User: A lone arginine stands among the many acidic residues of this site on gamma-glutamyltransferase from Bacillales.

The target sequence is: MEIKEIILNILNEIKNGTIPIHTAYNLTLDMWAEFIEYLDDKKYITDVTIYWFGDDDTYYDERVHSVDLTKAKLTTFGEEFLVEEVN

The starting antibody Fv is: VH: QVQLVQSGAEVKKPGSSVKVSCKASGYTFTNLYISWVRQAPGQGLEYLGYIELYEDLPNYNDKFKGRVTITADKSTSTAYMELSSLRSEDTAVYYCARLPLRISRKARDVWGQGTMVTVSS VL: DVVMTQSPLSLPVTLGQPASISCRSSQSLRFLRLDNSLYWFQQRPGQSPRRLIYKVSNRDSGVPDRFSGSGSGTDFTLKISRVEAEDVGVYYCMQDIFMRFTFGQGTKLEIK

A model of the two together, with the target as the first chain:
């Protein structure tokens, strides 16, 4: 699945009141968080929370523990993006 | 400190399979990604795939999809890479590695010592 | 898939002189407005590889400051300001867009 298709599918699920799940996209939580952060930074979505494992000094990466999309909503910018890219 | 120790060298016939092990120590196994990379003699590095160990999620380079299987056993802190239908061009040193995936200013990559797999008639 | 092309493939250098290695990707590595996901690895003779540079220009801990990375989009460079004997080995660039890692062919650095 191409990056653009993943973005459009995430936005459509949120628009339709469905909670998107990273495993359905064959993505890890770390990759999922990159998509969610991107969409939030672009202001296409809101009300998302990313929970991280803590840092330590034992070669532990900054790993994503979970992503909460239960309150996620499409913004006006996100709706406009969907109309432009679908049509 | 994370260490990755691999199983010993193997000699295989064409058409058979090989399964290389990679035992991790020095940190919580389930917090790792374990990647597999190979290097044919005198050649460059070639990525095979990874397993994400928190959710047990493998991912494969499409070139090897259908021939490579990456698994893990949490009880022994060991990841495995199995390559089936071996050919002579699969002769290589196989590495497991912890490769940092997101921005990590503190994390270092850790590599196993490599496992030579020789495929010959 | 993103193809990574390195130049040169063989790089003989006199001790103390600078070295420069080029890496070009078949696609921009700036997709999603994320940082360019370009990495440099070193493999000394008889050793496993190790990472030198992450996200284009960031040195890993313990990597000497004579190593520097630069570039963006599709064109990237690793520079060594003054080559030392311990720098002998093969250098690889790697991209990690969607963790579909691909390596360049490698550049063999030798002391002439």
């Amino acid at each position: 699945m191409e990056i653009k298709e993943i973005i459009l599918n995430i936005l459509n699920e949120i628009k339709n009141g469905t909670i998107p799940i990273h495993t359905a996209y064959n993505l890890t939580l770390d990759m999922w968080a990159e998509f969610i952060e991107y969409l939030d930074d672009k202001k296409y979505i809101t009300d998302v929370t990313i929970y991280w494992f803590g840092d330590d000094d034992t070669y532990y990466d900054e790993r994503v523990h979970s992503v909460d999309l239960t309150k996620a909503k499409l913004t006006t910018f996100g709706e406009e993006f969907l109309v432009e890219e679908v049509n | 400190q994370v260490q990755l120790v691999q199983s010993g060298a193997e000699v295989k016939k064409p058409g058979s399979s090989v399964k290389v092990s990679c035992k991790a120590s020095g940190y919580t196994f389930t917090n790792l990604y374990i990647s597999w990379v190979r290097q044919a003699p005198g050649q460059g590095l070639e990525y095979l795939g990874y397993i994400e160990l928190y959710e047990d999620l493998p991912n494969y380079n499409d070139k090897f999809k259908g021939r490579v299987t990456i698994t893990a056993d949490k009880s022994t802190s060991t990841a495995y890479m199995e390559l089936s239908s071996l050919r002579s061009e699969d002769t290589a040193v196989y590495y497991c590695a912890r490769l940092p995936l997101r921005i990590s200013r503190k994390a270092r990559d850790v590599w196993g010592q490599g496992t030579m797999v020789t495929v010959s008639s | 898939d993103v193809v990574m092309t390195q130049s040169p493939l063989s790089l003989p250098v006199t001790l103390g002189q600078p070295a420069s290695i080029s890496c070009r990707s078949s696609q921009s590595l700036r997709f999603l407005r994320l940082d360019n996901s370009l990495y440099w690895f070193q493999q000394r003779p008889g050793q496993s590889p190790r990472r030198l540079i992450y996200k284009v220009s960031n040195r890993d801990s313990g990597v000497p400051d004579r190593f520097s990375g630069s570039g963006s989009g599709t064109d990237f460079t690793l520079k060594i300001s003054r080559v030392e004997a311990e720098d002998v080995g093969v250098y690889y660039c790697m991209q990690d867009i969607f963790m579909r890692f691909t390596f360049g062919q490698g550049t063999k650095l030798e002391i002439k």

How do they meet?

Model: Every structure and outcome here is computed, not measured. Numbering is sequential along each chain, and residues without a heavy or light label are the target's. That arginine, R63, forms a salt bridge with heavy E52, while heavy Y33 hydrogen-bonds to T28 and D30. The light chain covers I3, F35 and Y38.

User: What happens with Y to E at heavy position 54 in CDR-H2 and P to G at heavy 100 in CDR-H3?

Model: Predicted affinity decreases, so the starting design stays. Heavy Y54 originally rests against L29 and F53, and heavy P100 grazes D61. The variant has no reliable pose to explain the loss.

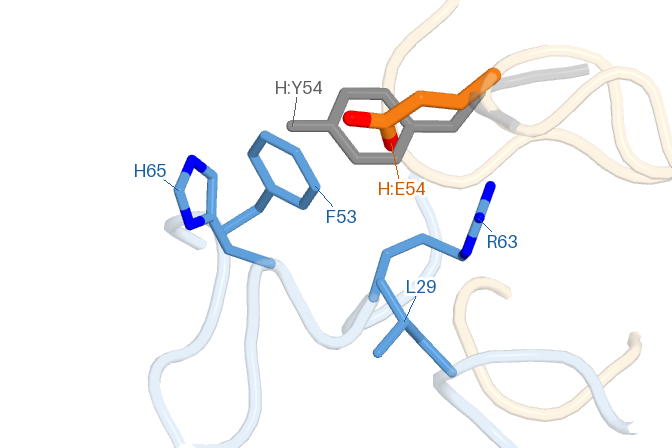
Y to E at heavy 54 on the earlier pose, with the old side chain gray, the new orange, and target L29, F53, R63 and H65 blue. Throughout, dashed lines are the polar contacts of just the one model drawn; the text follows the consensus of the predictions, so the two can differ.

User: And Y to N at heavy position 33 in CDR-H1, with E to L at heavy 55 in CDR-H2?

Model: The pair is predicted to destabilize the complex. It removes side chains that hydrogen-bond to T28, D30 and H22, a plausible cost, though the variant's placement is uncertain.

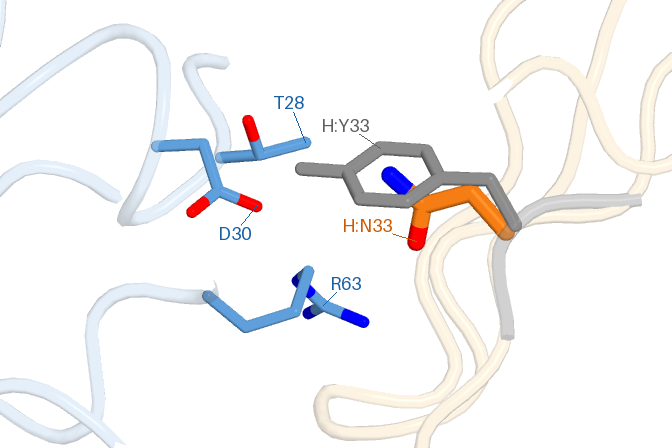
Y to N at heavy 33 on the earlier pose, beside target T28, D30 and R63.

User: What about Y to R at heavy position 54, with I to R at heavy 103 in CDR-H3?

Model: Predicted affinity increases greatly, making this the best design so far. The pose shifts. Heavy R54 retains the contact with F53, gives up L29 and hydrogen-bonds to the backbone of V64, despite the like-charged R63 nearby. Heavy R103 lies against W52, whereas isoleucine only brushes E62. Added positive charge probably suits this acidic target, but neither mutation can take sole credit.

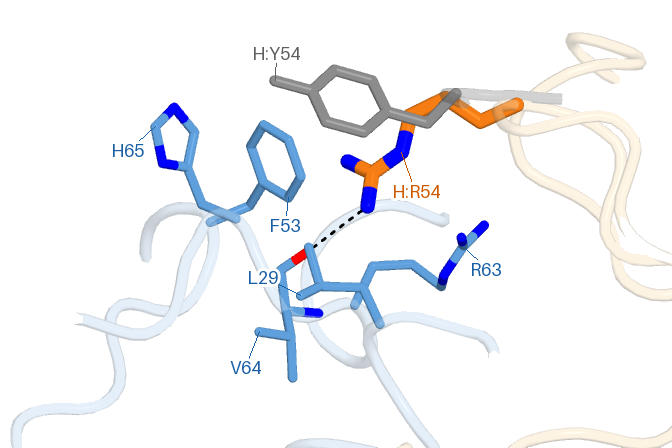
Y to R at heavy 54, with target F53, R63 and V64.

User: From there, how do L to I at heavy position 101 in CDR-H3 and L to G at light 32 in CDR-L1 fare?

Model: The modelled interface deteriorates. Heavy I101 still meets D30 but loses E62, including a backbone hydrogen bond. Light L32 leans on E34, E37 and Y38, whereas glycine, lacking a side chain, merely skims D41.

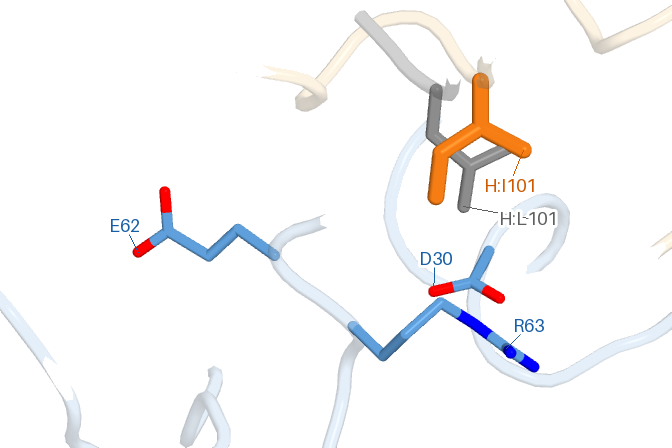
L to I at heavy 101, with target D30, E62 and R63.

User: Suppose L to I at heavy position 101 comes with R to Q at light 33 in CDR-L1?

Model: Predicted affinity is about unchanged, and neither is kept. Heavy I101 trades E62 for R63, and light Q33 loses a backbone hydrogen bond to D41. Isoleucine seems tolerable here, suggesting that glycine is the previous round's liability.

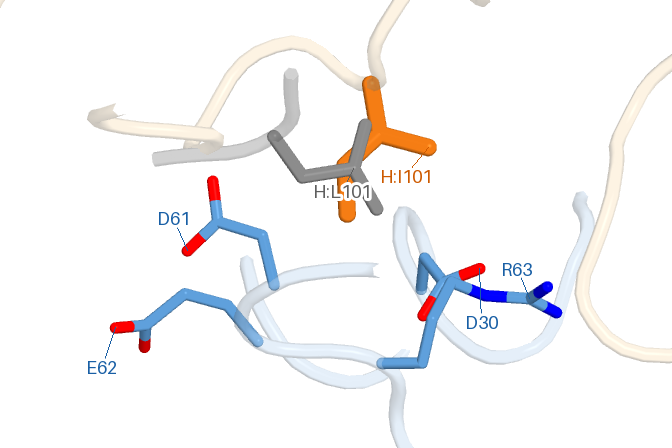
L to I at heavy 101, among target D30, D61, E62 and R63.

User: What comes of Y to L at heavy position 27 in CDR-H1 and R to N at heavy 103?

Model: They are predicted to destabilize the complex. Heavy L27 loses tyrosine's contact with Y59, and the short heavy N103 leaves W52, so the cost may lie in uncovering aromatic surfaces.

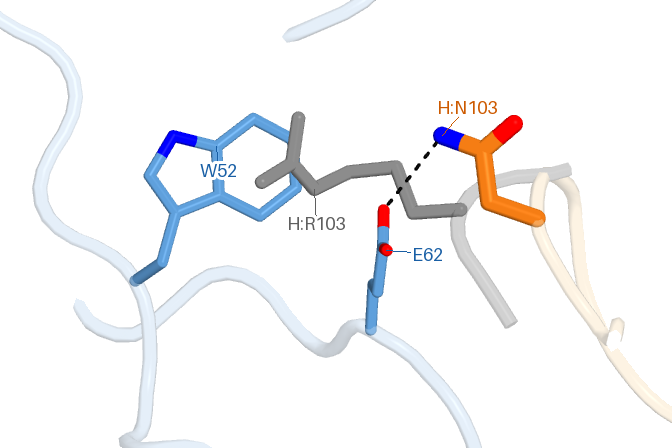
R to N at heavy 103, near target W52 and E62.

User: And R to Y at heavy position 103, with R to M at light 100 in CDR-L3?

Model: Predicted affinity decreases. Heavy Y103 settles against D30 instead of W52. Light M100 loses arginine's contact with I3 and its hydrogen bond to the backbone of M1. Both mutations also remove positive charge, which may contribute.

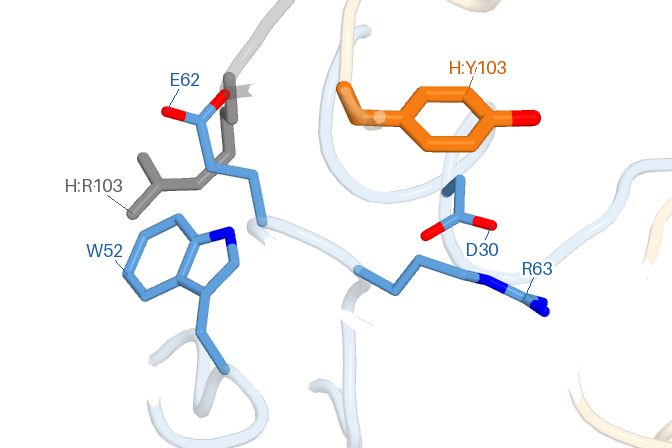
R to Y at heavy 103, near target D30 and W52.

User: How about R to Y at heavy position 102 in CDR-H3 and F to R at light 98 in CDR-L3?

Model: The modelled interface holds roughly level, and the best design so far stands. In a shifted pose, heavy Y102 leaves E34. Light R98 keeps I3 and bonds to the backbone of M1, but abandons E34, F35 and Y38. The contacts do not explain why this costs so little.

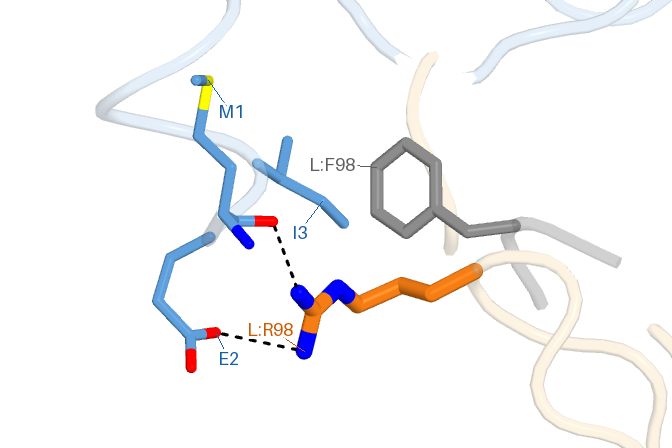
F to R at light 98 near target M1, E2 and I3, with the old binder overlaid on the new pose.

User: What do L to F at heavy position 32 in CDR-H1 and L to I at heavy 57 in CDR-H2 do?

Model: The modelled interface improves, and both carry forward. Heavy F32 nestles against Y60 and D61, whereas leucine hardly reaches R63. Heavy I57 keeps T28 and adds L27. Elsewhere, heavy Y50 and heavy N59 pick up M31. The larger ring and different branching may together fit the surface more closely.

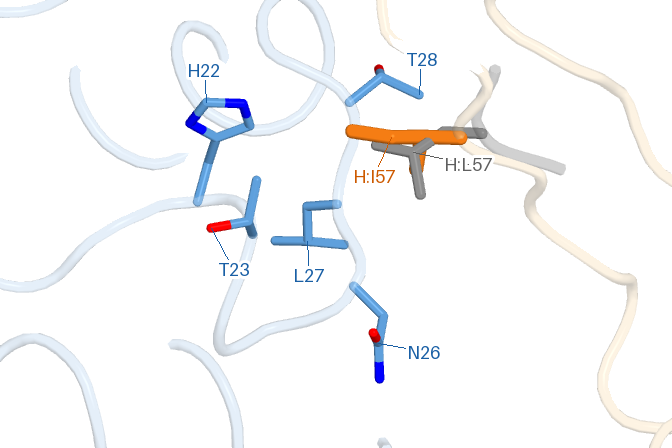
L to I at heavy 57, beside target L27 and T28.

User: On that design, what about P to L at heavy position 100 and R to S at heavy 102?

Model: Predicted affinity decreases sharply. Neither new residue holds a steady contact. Heavy P100 only grazes D61, but heavy R102 forms a salt bridge with E34 that serine cannot replace. Since an earlier round tolerates tyrosine there, losing proline's constraint on the loop may also matter.

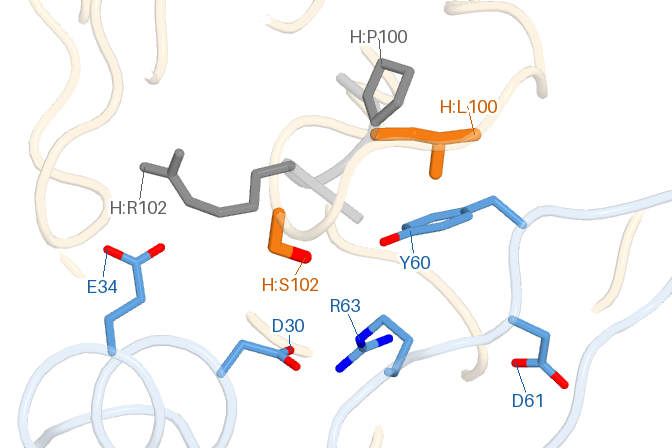
P to L at heavy 100 and R to S at heavy 102, with target D30, E34 and D61.

User: And R to Y at heavy position 103 with F to A at light 98?

Model: The modelled interface deteriorates badly. The pose moves, and heavy Y103 hydrogen-bonds to E34 and the backbone of D30, but forfeits W52 and arginine's salt bridge with E37. Light A98 retains only I3, probably being too small to span E34, F35 and Y38.

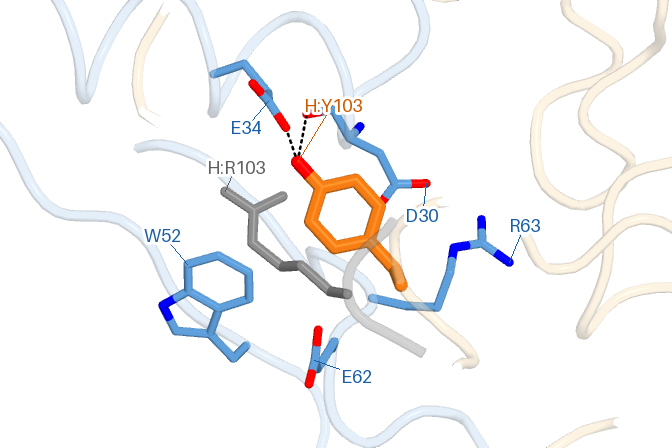
R to Y at heavy 103 near target D30, E34 and W52, with the old binder overlaid on the new pose.

User: What follows from R to D at heavy position 54 and D to I at light 96 in CDR-L3?

Model: They are predicted to destabilize the complex severely. Heavy D54 loses F53 and V64, while light I96 gives up only a faint touch on E34. Both rounds with an acid at heavy 54 fare poorly, hinting that negative charge is unwelcome despite the neighboring R63.

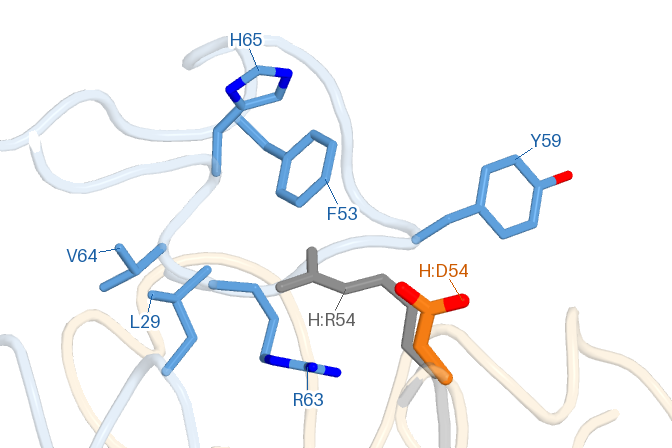
R to D at heavy 54, with target F53, R63 and V64.

User: How do Y to L at heavy position 33 and P to Y at heavy 58 in CDR-H2 compare?

Model: Predicted affinity decreases steeply. Heavy Y58 gains a backbone hydrogen bond to N26, which proline only brushes. But heavy L33, with neither ring nor hydroxyl, loses hold of T28, D30 and R63.

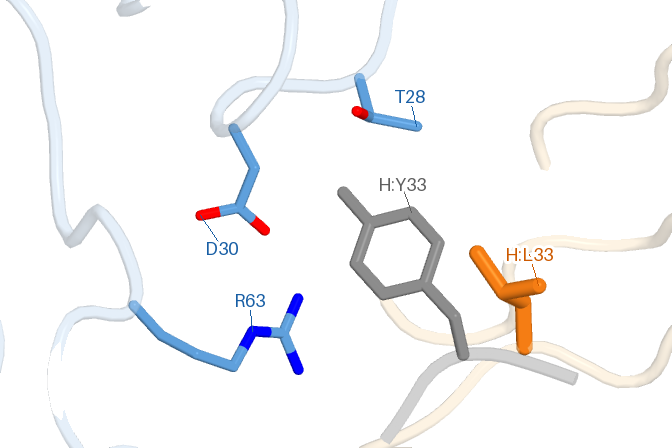
Y to L at heavy 33, beside target T28, D30 and R63.

User: What about Y to K at heavy position 33, with K to N at heavy 106 in CDR-H3?

Model: The modelled interface deteriorates greatly. Heavy K33 scarcely reaches D30, and heavy N106 loses lysine's salt bridge with D55. Positive charge apparently cannot substitute for tyrosine's fit.

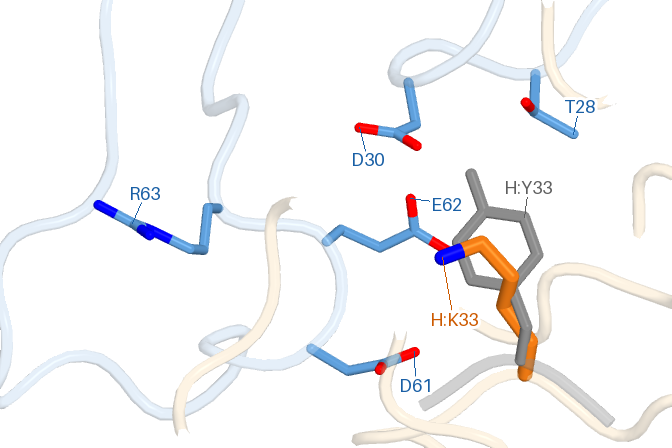
Y to K at heavy 33, near target T28, D30 and R63.

User: And E to Y at heavy position 52 in CDR-H2, with R to A at heavy 103?

Model: This is predicted to destabilize the complex strongly. Heavy Y52 exchanges the R63 salt bridge for a hydrogen bond to E62, and heavy A103 loses E37 and W52. The binder shifts, and heavy Y33 parts from D30.

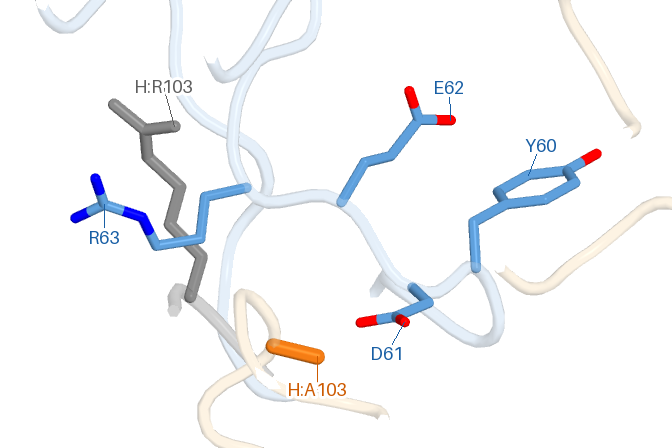
R to A at heavy 103 near target D61, E62 and R63, with the old binder overlaid on the new pose.

User: Which design is best overall?

Model: It combines four heavy-chain mutations: L to F at 32, Y to R at 54, L to I at 57 and I to R at 103. Predicted affinity increases greatly over the start, and the modelled pose is confident.

Its sequence is: VH: QVQLVQSGAEVKKPGSSVKVSCKASGYTFTNFYISWVRQAPGQGLEYLGYIELREDIPNYNDKFKGRVTITADKSTSTAYMELSSLRSEDTAVYYCARLPLRRSRKARDVWGQGTMVTVSS VL: DVVMTQSPLSLPVTLGQPASISCRSSQSLRFLRLDNSLYWFQQRPGQSPRRLIYKVSNRDSGVPDRFSGSGSGTDFTLKISRVEAEDVGVYYCMQDIFMRFTFGQGTKLEIK

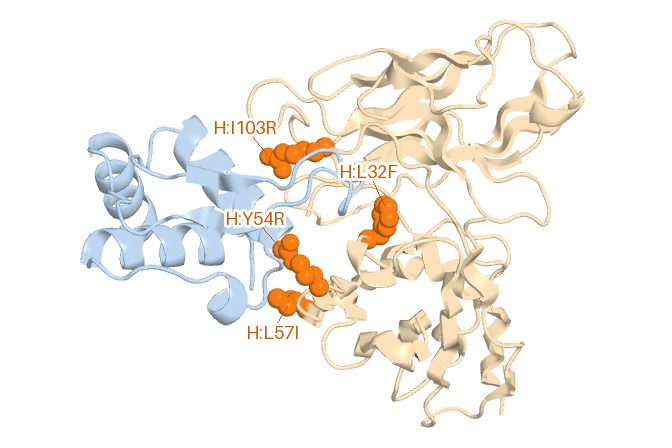
The final complex, with the target pale blue, the binder pale orange and side chains differing from the start as orange spheres.

User: What does this target want from a binder?

Model: The predictions favor a positively charged CDR-H3, with heavy R102, heavy R103 and heavy K106 facing E34, E37 and D55. Around R63, they favor tyrosine at heavy 33 to bond with T28 and D30, glutamate at heavy 52 for the salt bridge, and arginine at heavy 54 to reach F53 and V64. Hydrophobic side chains complete the modelled fit: heavy F32 against Y60, heavy I57 against L27, and light L32 and light F98 around Y38.

Because the mutations come in pairs, individual preferences remain inferences. Still, the predictions argue against acids at heavy 54, replacing heavy Y33, heavy P100 or heavy R103, and shrinking the light-chain side chains that cover Y38.